Nanobody designs against TrmB

The target is the sugar-specific transcriptional regulator TrmB from Methanoregula, possibly a single domain of it.

Target sequence: MPCDLTGMEIQILYILYRNKNFKASAGYHSKKLKKILRKKYDQDYSNAIATLKNRGYVATIRKDDPKYYICDLAKTWSVLNEHGLNVTPLGGGRTHHLD

Starting nanobody, numbered sequentially along the chain: QVQLQESGGGLVQAGGSLRLSCAASGNISSNSSMGWYRQAPGKEREFVAGIISEYTAYADSVKGRFTISRDNAKNTVYLQMNSLKPEDTAVYYCAALDLDEAKNYWGQGTQVTVSS

Nothing was tested in the laboratory, and all structures and changes in binding here are computed predictions.

Design 1. The starting binder received I52M in CDR2, and A102P and N104V in CDR3. I52 had rested against target Y17, K20 and F22, A102 against target Y14 and P89, and N104 had hydrogen-bonded to the backbone of target N81. Predicted affinity fell sharply, and no reliable binding pose emerged. Valine cannot form that side-chain hydrogen bond and proline may have strained the loop, but the three effects could not be separated.

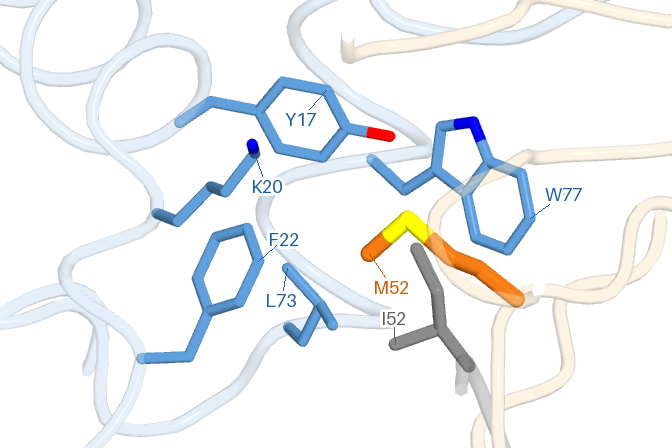
Binder mutation I52M near target Y17, K20 and F22, with the old side chain gray, the new one orange and target residues blue. In every panel, a dashed line is a polar contact in that particular model; only those that persist from model to model count as bonds in the text.

Design 2. S53D in CDR2 was combined with A102E and K103R in CDR3, again on the starting binder. S53 had touched target K20, A102 had touched target Y14 and P89, and K103 had no stable partner. Predicted affinity rose, making this the best design so far. In a shifted pose, D53 formed a salt bridge with target K20, while E102 formed one with target R18, hydrogen-bonded to Y14 and stayed against P89. R103 still lacked a stable contact. Binder Y55 reached target L73, while binder L99 lost its backbone hydrogen bond to target Y14. Pairing two acids with two basic target residues probably explained the gain.

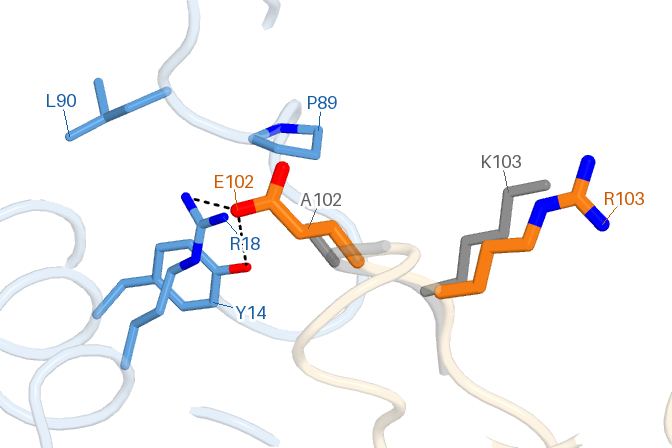
Binder A102E and K103R with target Y14, R18 and P89, the old binder overlaid on the new pose.

Design 3. Working from design 2, S33F replaced a CDR1 serine that hydrogen-bonded to target Y17, and Y55F altered a CDR2 tyrosine lying against target F22 and L73. Predicted affinity held about level, so design 2 remained the best design so far. The binder took a different pose, with F33 against target W77, T88 and P89, and F55 against F22 and K23. New nonpolar contact may have offset the lost hydrogen bond.

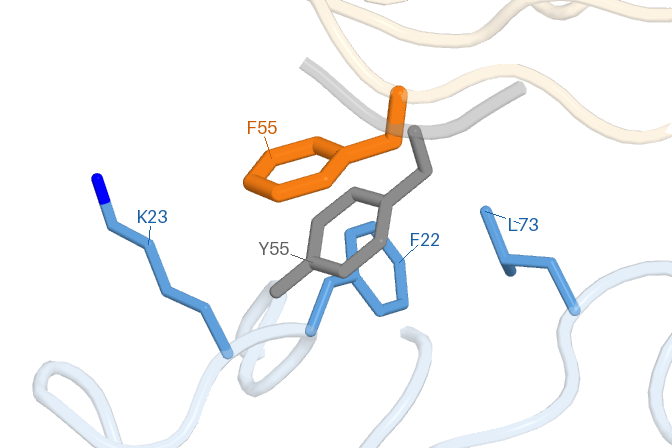
Binder Y55F with target F22, K23 and L73, the old binder overlaid on the new pose.

Design 4. G50K added a long, charged side chain to CDR2 where glycine had only grazed target W77. E102D shortened the acid that engaged target Y14, R18 and P89. The result was a steep fall in predicted affinity, with no dependable pose. Lysine may have lacked room beside the tryptophan, or aspartate may have fallen short of the arginine.

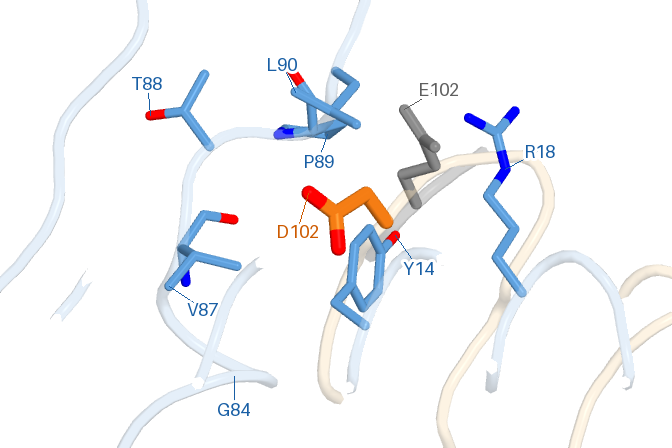
Binder E102D with target Y14, R18 and P89, overlaid on the earlier pose.

Design 5. The mutations were S33A, Y55N and A57R. S33 had hydrogen-bonded to target Y17, Y55 had met target F22 and L73, and A57 in CDR2 had sat against target L73, A74 and W77. Predicted affinity dropped far below that of design 2, and the binder could not be placed with confidence. Losing a hydroxyl and a ring while putting a charge on a hydrophobic patch offered several plausible causes.

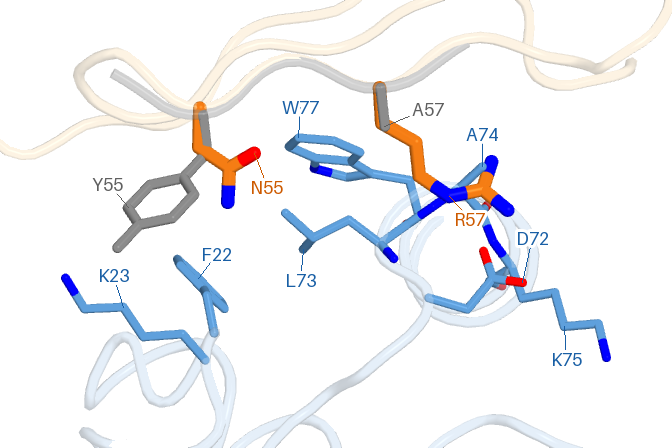
Binder A57R and Y55N with target F22, L73, A74 and W77, overlaid on the earlier pose.

Design 6. L99K and E102K put two lysines into CDR3. L99 had leaned on target Y17 and R18, and E102 had formed a salt bridge with that same arginine. A large fall in predicted affinity followed, and the pose became uncertain. Two positive charges beside target R18 probably replaced attraction with repulsion.

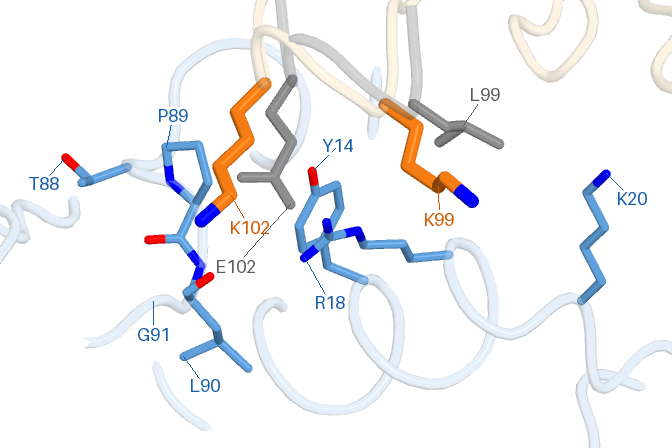
Binder E102K and L99K with target Y14, R18 and K20, overlaid on the earlier pose.

Design 7. G50D, next to target W77, came with two CDR3 mutations, L97I and N104K. In design 2, L97 touched target Y17 and N104 touched target L85. Predicted affinity fell heavily, leaving no trustworthy pose. Both new charges replaced residues with nonpolar neighbours and may have been poorly accommodated, although a cost from isoleucine's different branching could not be excluded.

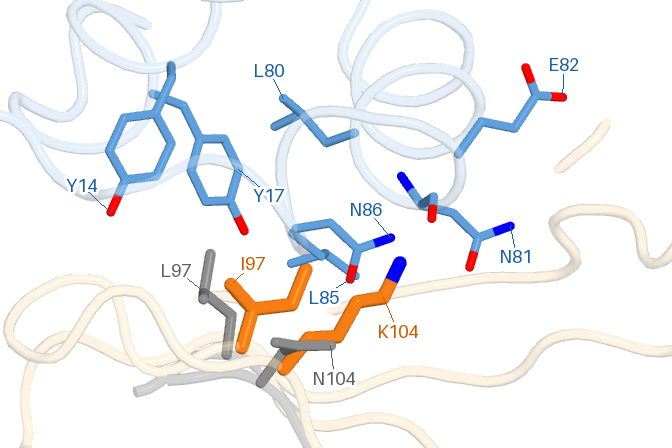
Binder L97I and N104K with target Y17, N81 and L85, overlaid on the earlier pose.

Design 8. D53E, Y55W and T56E all lay in CDR2. D53 had paired with target K20, Y55 had rested on target F22 and L73, and T56 had only brushed target W77. Predicted affinity fell a long way. In a shifted pose, E53 kept the salt bridge and E56 remained marginal, while W55 touched target F22 but not L73. That lost contact may have contributed, but design 3 had lost it too at little cost, so the contacts did not explain the size of the fall.

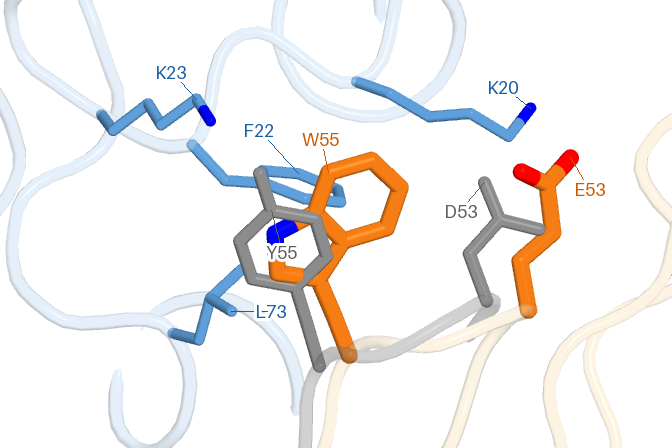
Binder Y55W and D53E with target K20, F22 and L73.

Design 9. I51L altered a CDR2 residue at the fringe of target W77, D53G removed the partner of target K20, and Y55I replaced the ring against target F22 and L73. Predicted affinity was much lower, and no convincing pose was found. The loop had given up both a charge pair and an aromatic contact, and glycine may also have loosened it.

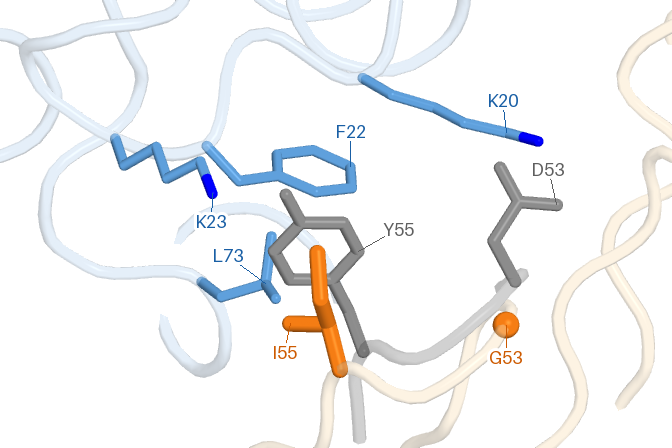
Binder Y55I and D53G with target K20, F22 and L73.

Design 10. I52F, A57F and E102F introduced three phenylalanines. I52 had contacted target K20, F22 and W77; A57, target L73, A74 and W77; and E102, target Y14, R18 and P89. Predicted affinity was essentially unchanged, and design 2 stayed in place. The pose shifted, with F52 against target Y17, K20 and F22, F57 on the same patch as the alanine, and F102 against target Y14, V87 and P89. Binder N31 lost a hydrogen bond to target K20, and framework contacts rearranged. Added hydrophobic surface may have compensated for the missing salt bridge to target R18.

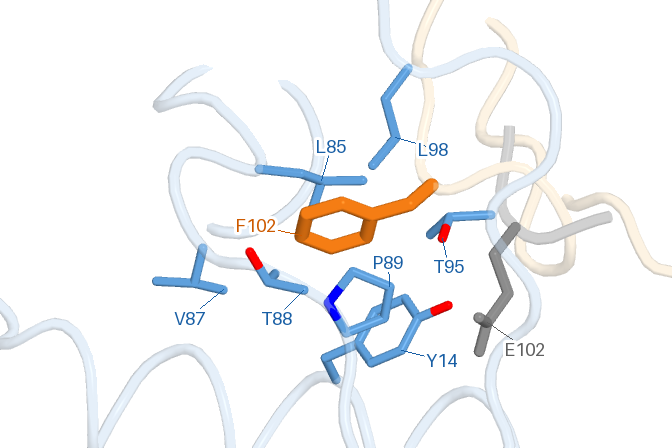
Binder E102F with target Y14, V87 and P89.

Design 11. S33N, D53S and E102A changed the residues bonded to target Y17, K20 and R18, respectively. Down went predicted affinity, by a wide margin, and the pose was unreliable. Returning positions 53 and 102 to their starting residues removed both salt bridges gained in design 2, a likely cause, though N33 may have added to the loss.

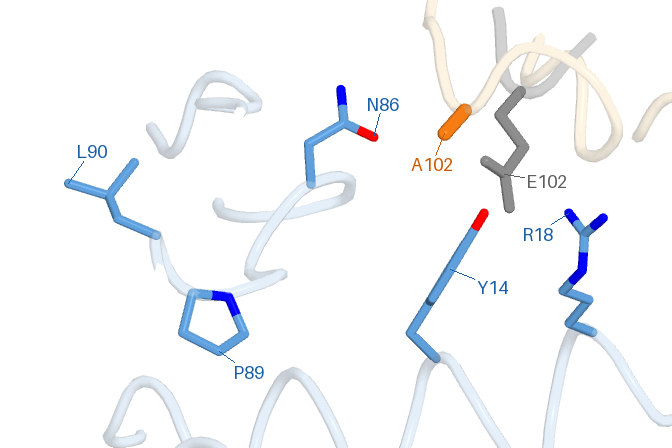
Binder E102A with target Y14, R18 and P89.

Design 12. S33F was paired this time with G50K and A57S. S33 had bonded to target Y17, G50 had skimmed target W77, and A57 had nestled against target L73, A74 and W77. Predicted affinity fell steeply, without a credible pose. Since F33 had been tolerated in design 3, suspicion fell more on the lysine and serine, both polar additions near the tryptophan.

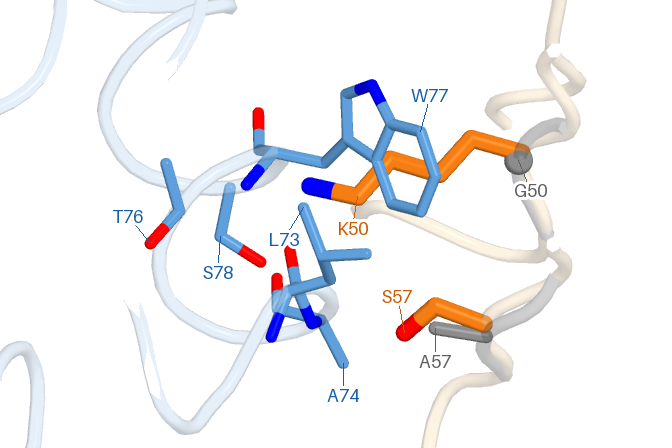
Binder A57S and G50K with target L73, A74 and W77, overlaid on the earlier pose.

Design 13. I51V and Y55S made two CDR2 side chains smaller. I51 had made slight contact with target W77, and Y55 had covered target F22 and L73. The fall in predicted affinity was large. V51 had no lasting target contact, S55 retained only target F22, and binder W106 lost touch with target N81. Removing the ring probably mattered most, although trimming I51 could have disturbed the loop's support.

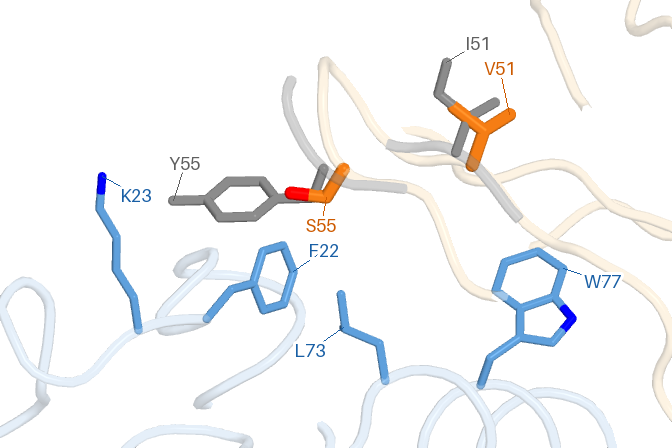
Binder Y55S and I51V with target F22, L73 and W77.

Design 14. G50V placed a branched side chain where glycine had grazed target W77, and D53Q neutralized the acid paired with target K20. Predicted affinity declined sharply, and no pose could be trusted. Glutamine cannot form a salt bridge, and even an uncharged side chain may have crowded position 50.

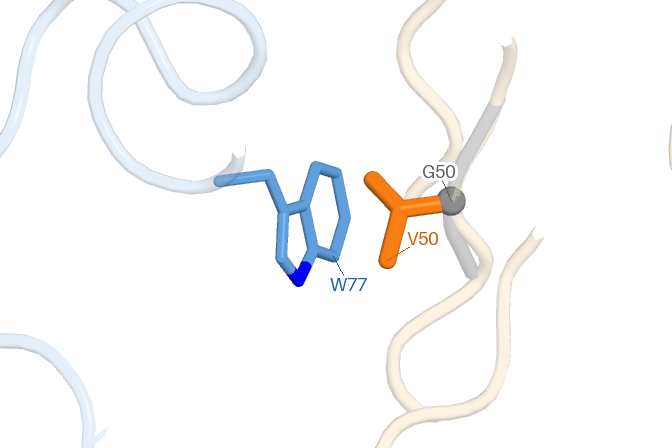
Binder G50V beside target W77, overlaid on the earlier pose.

Design 15. G50W and D53L were joined by Y58F in CDR2. G50 and Y58 had only faint contact with target W77 and A74, respectively, whereas D53 had its salt bridge to target K20. This combination lowered predicted affinity greatly and gave no clear pose. Bulk at position 50 and the missing charge at 53 seemed likelier causes than the loss of a peripheral hydroxyl.

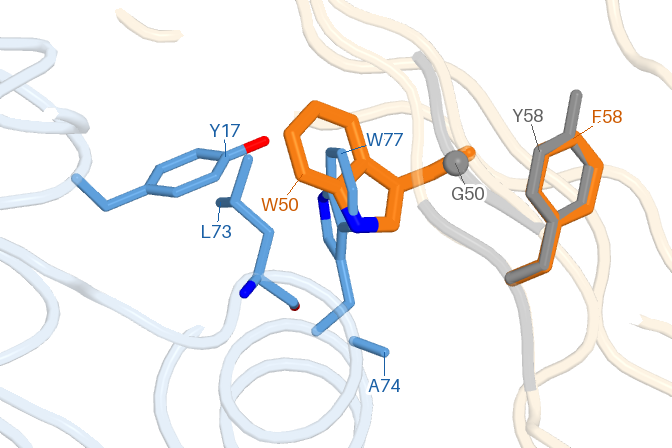
Binder G50W and Y58F with target A74 and W77, overlaid on the earlier pose.

Design 16. S33R replaced the hydrogen-bond partner of target Y17, and E102K reversed the charge facing target R18. Predicted affinity plunged, and the model settled on no firm pose. As in design 6, added positive charge probably suited this basic part of the target poorly.

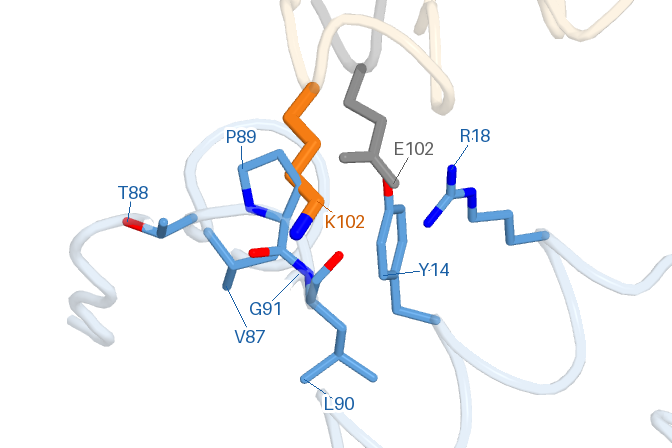
Binder E102K with target Y14, R18 and P89, overlaid on the earlier pose.

Design 17. G50W and Y58W put tryptophans at two positions that had scarcely reached target W77 and A74. Predicted affinity again fell far, with no reliable pose. Here the acids at binder positions 53 and 102 were untouched, which pointed to excess bulk. Every design that replaced G50 had fared badly, although each carried other mutations too.

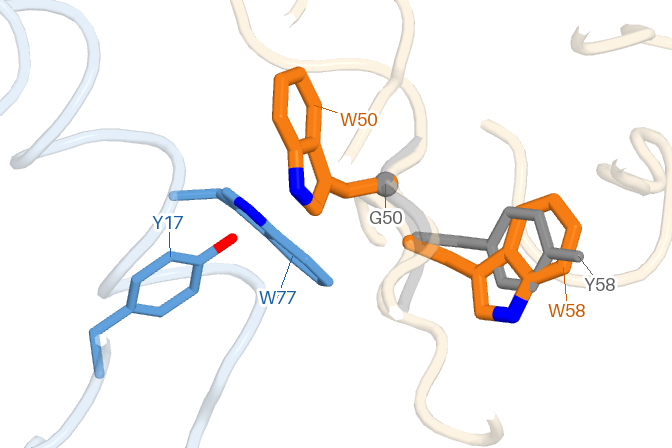
Binder G50W and Y58W with target Y17 and W77, overlaid on the earlier pose.

Design 18. I52L reshaped the side chain against target K20, F22 and W77, while D53A removed the acid paired with K20. Predicted affinity ended much lower, and the binder's placement was doubtful. The lost salt bridge was a plausible cause, but leucine may also have fitted less well than isoleucine.

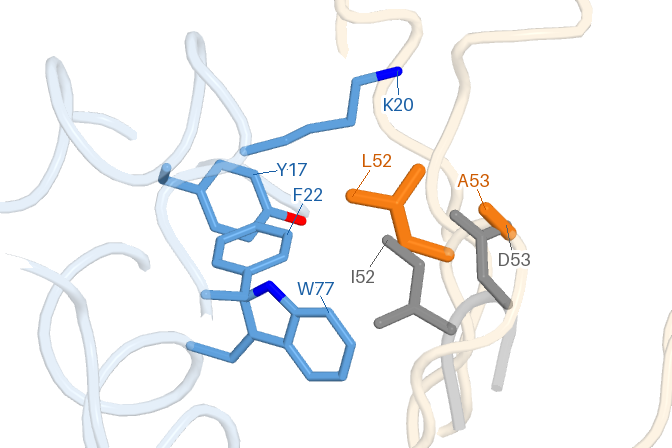
Binder I52L and D53A with target K20, F22 and W77.

Design 19. S33D changed the serine hydrogen-bonded to target Y17, and N104Q lengthened the amide touching target L85. Predicted affinity rose above that of design 2, and both mutations were kept. D33 preserved the hydrogen bond and Q104 stayed against target L85, while binder L97 lost contact with target Y17. These contacts did not explain the gain. A carboxylate may accept the tyrosine's hydrogen bond more strongly, but neither mutation was tried alone.

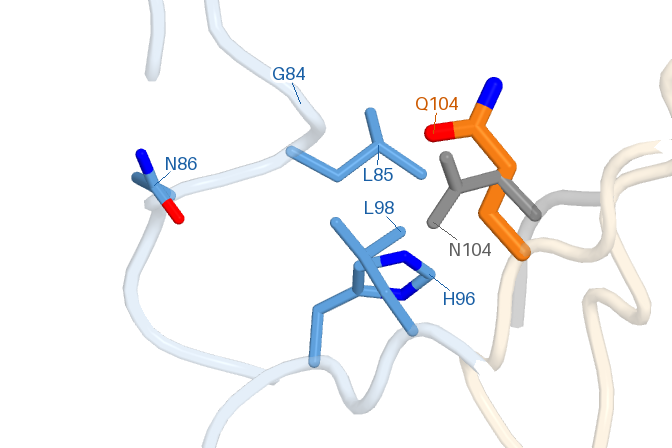
Binder N104Q with target G84, L85 and N86.

Design 19 was the best overall, carrying S33D, S53D, A102E, K103R and N104Q. Its predicted affinity was far above that of the starting nanobody, and its interface was modelled with confidence.

Final sequence: QVQLQESGGGLVQAGGSLRLSCAASGNISSNSDMGWYRQAPGKEREFVAGIIDEYTAYADSVKGRFTISRDNAKNTVYLQMNSLKPEDTAVYYCAALDLDEERQYWGQGTQVTVSS

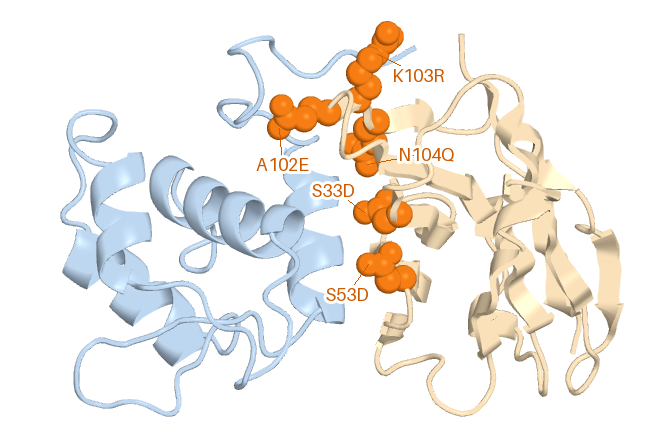
The final complex, with the target pale blue, the binder pale orange and side chains that differ from the start shown as orange spheres.

The predictions favored acids facing the target's Y14, Y17, R18 and K20: binder D33 bonded to Y17, D53 paired with K20, and E102 engaged R18 and Y14. They also favored nonpolar cover for target F22, L73, A74 and W77, supplied by binder F47, I52, Y55 and A57. In CDR3, L99 lay against target Y17 and R18, while L97 and Q104 met target L85. Phenylalanine was tolerated in combination at binder positions 33, 52, 55, 57 and 102, without a net gain.

The predictions argued against replacing binder G50 or D53, putting positive charge near target R18, shrinking the ring at binder position 55, or making position 57 polar. Because every design changed several residues at once, these preferences were inferred from recurring patterns, and none was established for a single mutation.